Shaping a nanobody interface against molybdopterin-guanine dinucleotide biosynthesis protein B

The surface covered by this nanobody consists of two helices and their adjoining loops on molybdopterin-guanine dinucleotide biosynthesis protein B from Marininema. All structures and changes in binding described here come from computation, not experiment.

Target sequence: MTRHHPPVLQIVGHANSGKTTLITQLVAQLSTMGYRVGTIKHHSGKLELDTRGKDSWLHREAGAVPVTLVSQNQTAVYYSQPRSLAELLLHYSQTDLVLVEGFKRENYPKWALLKTGESLDWLEELTYLEAVVVSEPVGHFPYDVYYTHEVGQMARMLSRKIDLEKG

Starting nanobody: QVQLQESGGGLVQPGGSLRLSCIASGRTSDIISMGWFRQVPGKERTFVSGILFSDDKTYYVNSVKGRFTISRDRAKNTVYLQMNSLKPEDTAVYYCAATIYNSPEIYWGQGTQVTVSS

Co-folded model of the target and the binder:
């Protein structure tokens, strides 16, 4: 059995810390460097992804699982139950890297976004924390540090990670 | 917020060479990277080459390695794609692309046609 997922990096942080902004900037940057990047986002709580009354919604309400909707330019697949991060990653074999927004209790490499002045206690609960990302200069800090304006440098670090996995 | 203008496309015989240029204007101080994609009618735009502005690290799709060279003129906000040993399968519209700090968008030029035909 030789199934492998691509490298994974979790981007974690409190609400409004800038996770989505960072991820979208990294995706755009890595794409213009020739990498295929996938993303996964954790949403806590219940969420209605489809529109009530659409054909695909009606299929799901009738008990179909999964339901796939294909258009001229897009494909969506709906599952009726949550899927684990490990299961989801099996679908990313065609990507070079997966950026995961959230899932902070999962055990993949992580970068943590910090707000200015935020307590650092929650960082001690994280596994595989590799770096923190901040918007303003910090004093002594016990983690590797990137700044939010250093997207190019962050993308280069991720490029190296991708290239090492490819051999 | 960044405008890109390509030039240098044209018709060339197999084995020939072309040099594409892309001039950036607007928020050029915020550029993180620039590069080239190409598109054949009816297909998606695909990556060709890129250059990261922080350290001039270059990237290429495997099919052009050794034949194409990306470079830039730091003073002119211009990126070049030297295309040597051109093949019929290199025929496409070539688009300049740029990324800038604090924007999720990839900025695109209008494209320049490259045609390799015997």
């Amino acid at each position: 059995m030789t199934r492998h997922h691509p490298p994974v990096l979790q981007i974690v942080g409190h609400a409004n810390s800038g996770k989505t902004t960072l991820i979208t900037q990294l995706v755009a940057q890595l794409s213009t460097m020739g990498y295929r990047v996938g993303t996964i986002k954790h949403h806590s709580g219940k969420l209605e992804l489809d529109t009530r009354g659409k054909d695909s919604w009606l299929h799901r309400e009738a008990g179909a699982v999964p339901v796939t909707l294909v258009s001229q330019n897009q494909t969506a697949v709906y599952y009726s139950q949550p899927r684990s991060l490990a299961e989801l990653l099996l679908h990313y074999s065609q990507t070079d890297l997966v950026l995961v927004e959230g899932f902070k209790r999962e055990n993949y490499p992580k970068w943590a976004l910090l707000k200015t002045g935020e307590s650092l206690d929650w960082l001690e609960e994280l596994t595989y924390l590799e770096a923190v990302v901040v918007s303003e200069p910090v004093g002594h800090f016990p983690y590797d540090v990137y700044y939010t304006h250093e997207v190019g440098q962050m993308a280069r670090m991720l490029s190296r990670k991708i290239d090492l996995e490819k051999g | 917020q960044v405008q890109l203008q390509e030039s240098g496309g044209g018709l060339v015989q197999p084995g020939g060479s072309l040099r594409l240029s892309c001039i950036a204007s607007g928020r050029t101080s915020d550029i993180i990277s620039m590069g080239w994609f190409r598109q054949v009618p009816g297909k998606e735009r695909t990556f060709v080459s890129g250059i990261l502005f922080s350290d001039d690290k270059t990237y290429y799709v495997n099919s052009v390695k050794g034949r194409f060279t990306i470079s830039r003129d730091r003073a002119k906000n211009t990126v070049y794609l030297q295309m040597n040993s051109l093949k019929p399968e290199d025929t496409a519209v070539y688009y300049c692309a740029a990324t800038i700090y604090n924007s999720p968008e990839i900025y695109w030029g209008q494209g320049t046609q490259v045609t390799v035909s015997s």

Numbering is sequential along each chain, not by an antibody scheme, and every mutation is in the binder. At the start, binder S33, F37, F47, T99 and I106 surround target T32 on the first helix. Binder I32 lies against target Q29 and V151, and binder Y59 against target M33 and Y35. On the second helix, target R156 meets binder L52 and forms a salt bridge with binder D55. Each candidate is made from and compared with the working design, the best one so far.

The first candidate, S54D in CDR2, leaves predicted binding essentially unchanged and is not kept. The serine has no consistent partner, whereas the aspartate forms a salt bridge with target R156. That arginine already pairs with binder D55, so a second carboxylate may add little.

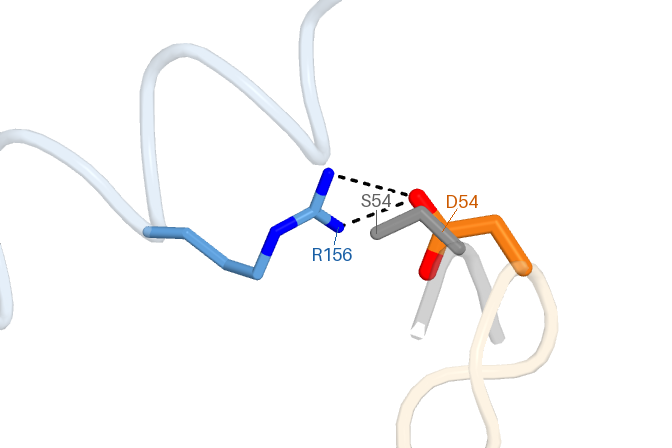
S54D is shown beside target R156, with the old side chain in gray, the new one in orange and the target in blue. These views use one predicted model apiece and draw its polar contacts as dashes; the text follows the consensus of the predictions, so the two can differ.

With I106R in CDR3, the nanobody is expected to be a far weaker binder. The isoleucine rests on target A28 and T32, while the arginine variant cannot be placed reliably. A long, charged side chain probably suits this small, largely nonpolar patch poorly.

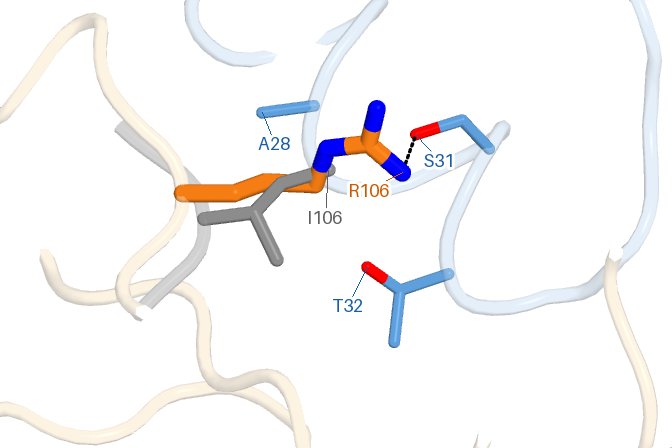
I106R is shown with target A28, S31 and T32.

I32V+Y59D ranks far worse and yields no trustworthy model of the complex. It shortens the CDR1 side chain that touches target Q29 and V151, and puts a charge in place of the CDR2 ring covering target M33 and Y35. Either change could cost packing, but their effects cannot be separated.

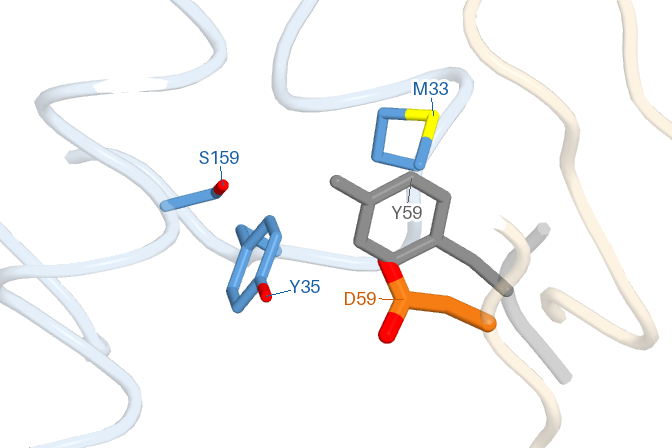
Y59D is shown with target M33, Y35 and S159.

G50P+L52I, both in CDR2, is predicted to destabilize the complex greatly. Beforehand, the glycine only grazes target T32 and the leucine leans on target R156; afterwards, the binding geometry is uncertain. Proline may strain the backbone, or the branching of isoleucine may fit badly.

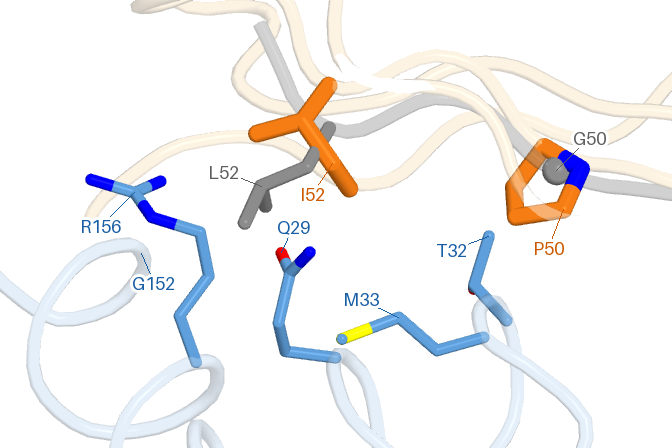
G50P+L52I is shown with target T32, M33 and R156.

Predicted binding is reduced by I106V, so the starting sequence remains the working design. Valine keeps the contact with target A28 but no longer reaches target T32, suggesting that the extra carbon of isoleucine fills useful space. A new salt bridge from binder E44 to target R36 does not make up the difference.

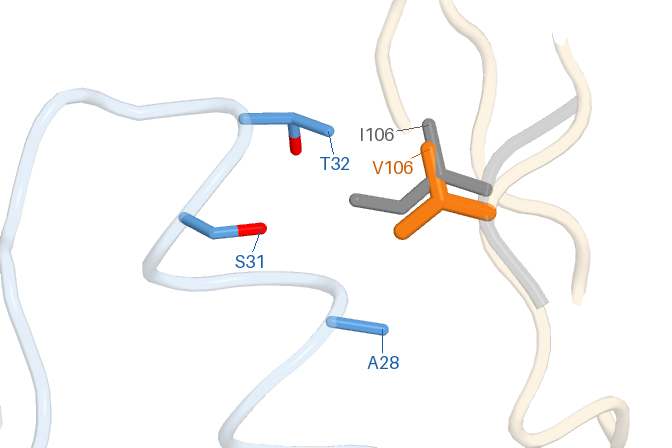
I106V is shown with target A28, S31 and T32.

I32F in CDR1 ranks far better and becomes the working design. Where isoleucine touches target Q29 and V151, phenylalanine meets target Q29, M33 and G152, plausibly filling the space between the helices more completely. Binder S54 also gains a hydrogen bond to target R156, binder Y101 settles against target G152, and the backbone of binder N102 bonds to target Q25. Although binder T99 loses its hydrogen bond to target Q29, the ring appears to seat the neighboring loops better.

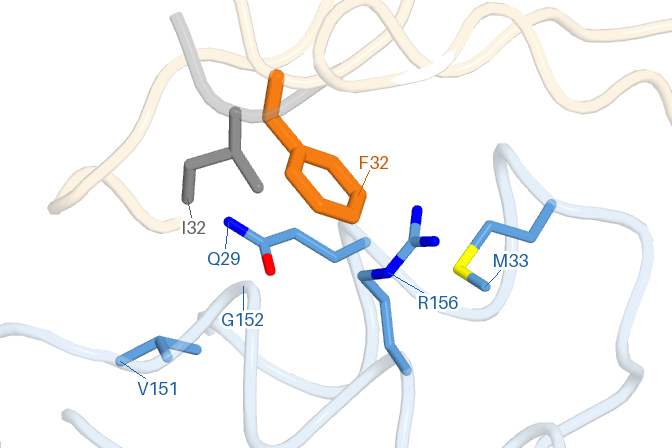
I32F is shown with target Q29, M33, V151 and G152.

Y59F+S103N is expected to hurt and is set aside. Without its hydroxyl, the CDR2 ring keeps target M33 but loses target Y35, and the bond between binder S54 and target R156 disappears. Binder position 103 in CDR3 only brushes target Q25 with either residue. The tyrosine change is thus the likelier cause, though it is not tested alone.

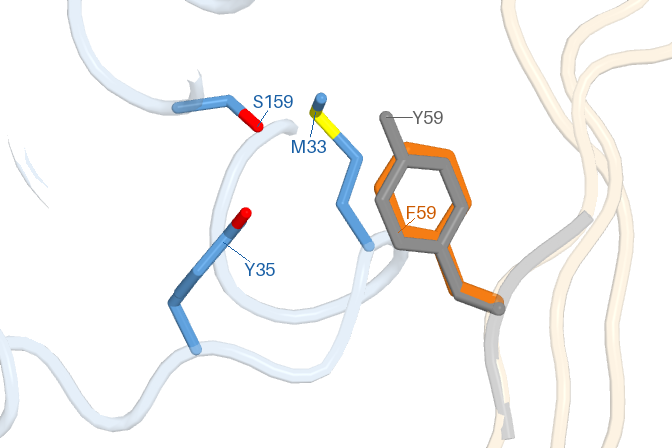
Y59F is shown with target M33, Y35 and S159.

With S54D+Y101E, predicted binding is improved, and both mutations are carried forward. The aspartate turns a hydrogen bond with target R156 into a salt bridge. In CDR3, a tyrosine lying on target G152 gives way to a glutamate that hydrogen-bonds to the backbone of target V151 and G152, while binder N102 gains a bond to the same valine's backbone. These target residues begin a helix, where free amide groups generally welcome a carboxylate. This comparison alone cannot divide the credit.

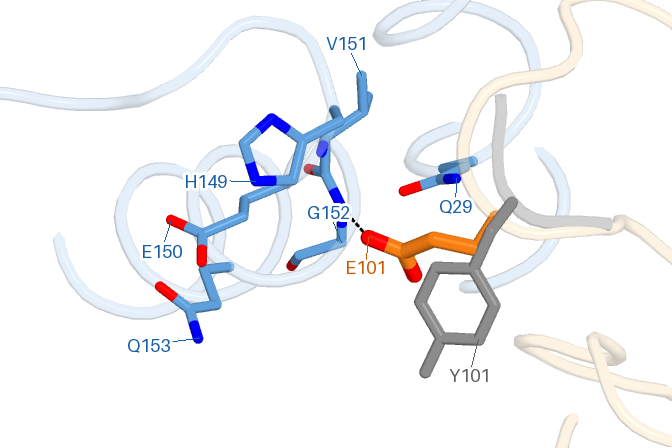
Y101E is shown with target H149, E150, V151 and G152.

S33V+T99A ranks about the same and is not adopted. In CDR1, valine exchanges the serine's hydrogen bond to target T32 for packing against target T32 and M33. In CDR3, alanine keeps target T32 and adds target Q29. Binder F32 now reaches target A155, but binder F47 and I106 lose target T32, and binder N102 loses its bond to target V151. Gains and losses seem to cancel.

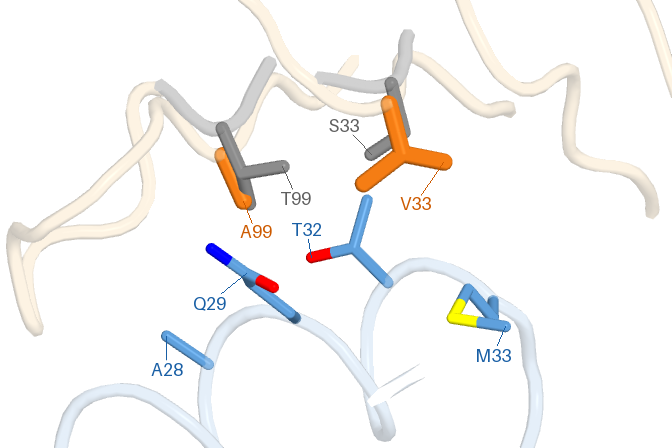
S33V+T99A is shown with target A28, Q29, T32 and M33.

S33V alone leaves predicted binding about level, and the serine stays. Valine again trades the hydrogen bond for nonpolar contact with target T32 and M33. Binder T99 and the backbone of binder I100 gain bonds to target Q29, while binder I106 slips off target T32. Either small side chain appears acceptable here.

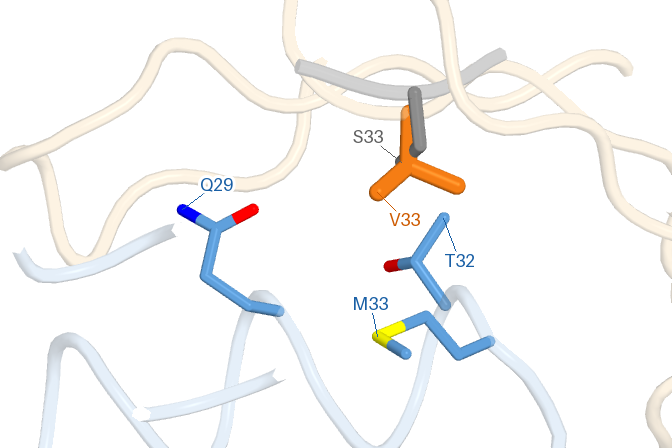
S33V is shown with target Q29, T32 and M33.

N102L in CDR3 is expected neither to help nor to hurt, and is not kept. Leucine cannot make the asparagine's side-chain bonds to the backbone of target H149 and V151, but it still rests on that histidine and keeps its main-chain bond to target Q25. These contacts, with a new bond from the backbone of binder E101 to target Q29, may be enough to compensate.

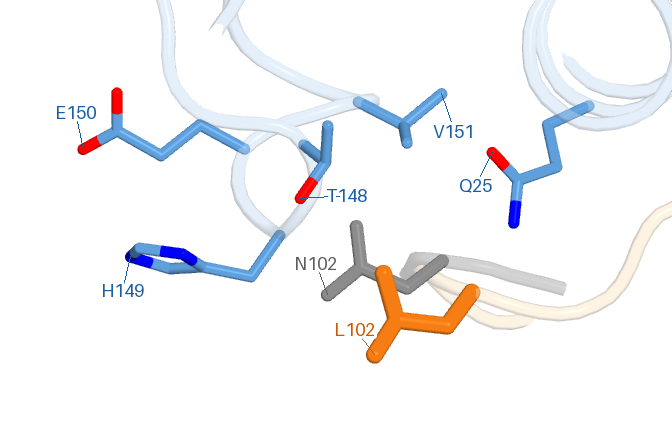
N102L is shown with target Q25, H149 and V151.

T99A on its own ranks worse. Both side chains touch target T32, so the local contact does not explain the result. Elsewhere, binder F37, Y59 and N102 lose their respective contacts with target T32, Y35 and V151, which suggests that threonine helps position the wider interface. The same mutation is tolerated alongside S33V, perhaps because valine replaces some of the missing bulk.

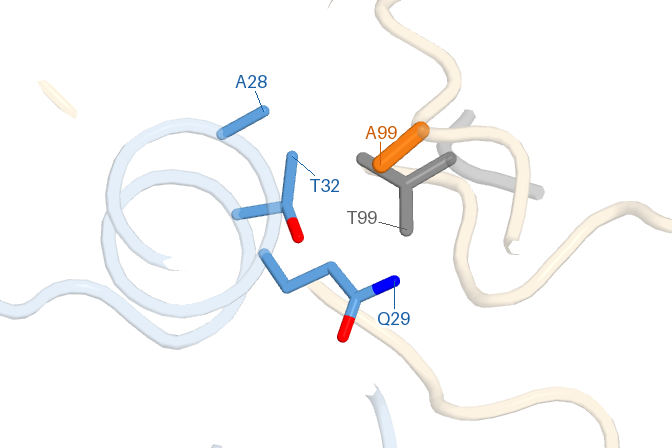
T99A is shown with target A28, Q29 and T32.

The F32H candidate is expected to be a weaker binder. Histidine retains target Q29 and G152 and adds a hydrogen bond to the glutamine, but gives up target M33. Binder Y59 also loses target Y35, and binder N102 its bond to target V151. The smaller, more polar ring is probably a poorer partner for methionine.

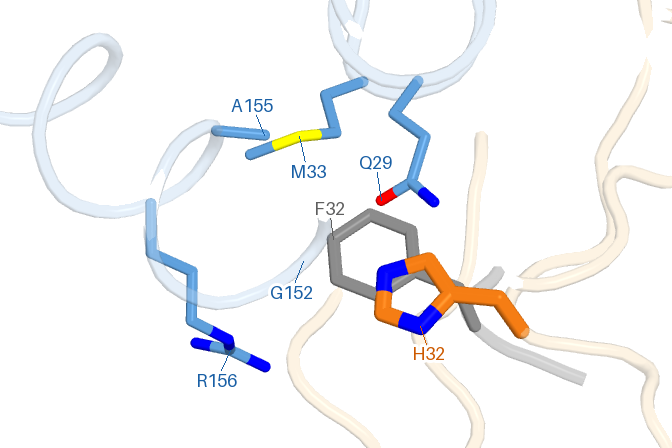
F32H is shown with target Q29, M33 and G152.

I106H sharply reduces predicted binding. Histidine stays against target A28 and hydrogen-bonds to its backbone and to target S31, yet loses target T32, while binder Y59 parts from target Y35. The new bonds apparently fail to repay the lost packing and the cost of burying a polar ring.

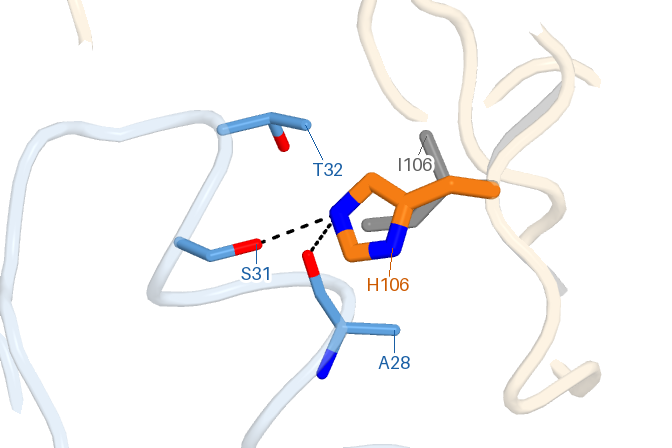
I106H is shown with target A28, S31 and T32.

F32I+D54S, which restores two starting residues, is predicted to destabilize the complex. Isoleucine returns to target Q29 and V151, leaving target M33 and G152, and serine forfeits the salt bridge to target R156. Binder S33 and T99 regain bonds to target Q29, but binder E101 loses its bond to target G152, and binder N102 those to target Q25 and H149. This fits the idea that the phenyl ring helps seat CDR3.

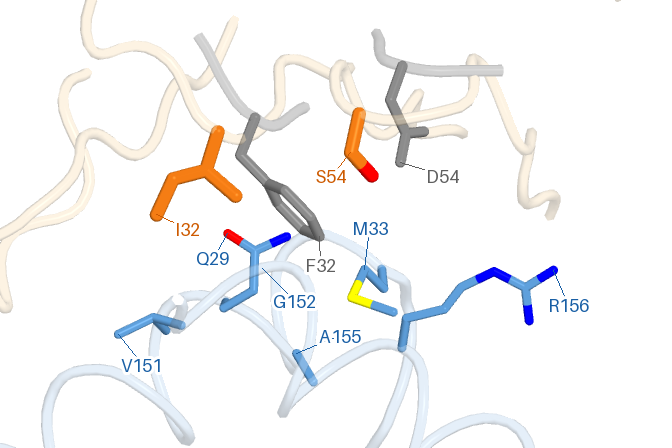
F32I+D54S is shown with target Q29, M33, V151, G152 and R156.

D54S by itself ranks about the same, and the working design stands. The salt bridge to target R156 dwindles to a marginal contact at little apparent cost. By inference, Y101E supplies most of the gain from S54D+Y101E, and F32I most of the loss from F32I+D54S.

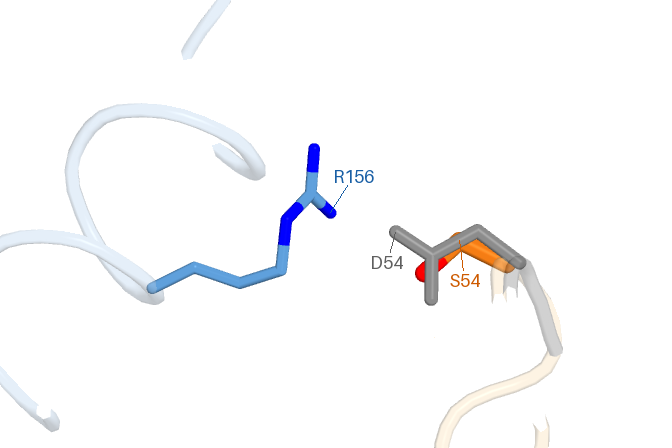
D54S is shown with target R156.

The best design overall is I32F+S54D+Y101E, which ranks far better than the start and has a confidently predicted interface.

Final nanobody: QVQLQESGGGLVQPGGSLRLSCIASGRTSDIFSMGWFRQVPGKERTFVSGILFDDDKTYYVNSVKGRFTISRDRAKNTVYLQMNSLKPEDTAVYYCAATIENSPEIYWGQGTQVTVSS

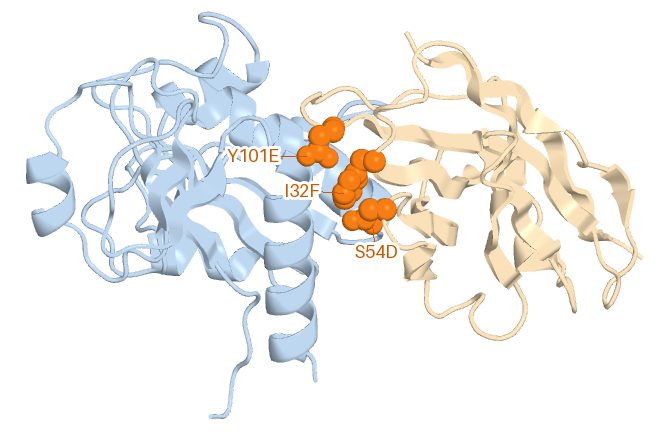
The whole complex is shown with the target in pale blue, the binder in pale orange and the side chains of I32F+S54D+Y101E as orange spheres.

Against this target, the predictions favor a nonpolar aromatic ring at binder position 32, spanning target Q29, M33 and G152, and a glutamate at binder position 101, facing the backbone of target V151 and G152. They favor keeping binder I106 over target A28 and T32, binder T99 when position 33 is serine, and probably binder Y59 over target M33 and Y35. Framework residues F37 and F47 complete the modelled packing around target T32, while binder L52 and D55 engage target R156, where a second acid at binder position 54 appears optional. Binder positions 33 and 102 tolerate valine and leucine, respectively. The changes to avoid are a charged, polar or shorter side chain at binder position 106, histidine or isoleucine in place of binder F32, and the pairs I32V+Y59D, G50P+L52I and Y59F+S103N. Extra hydrogen bonds do not improve predicted binding here when they come at the expense of nonpolar contact with target T32 or M33.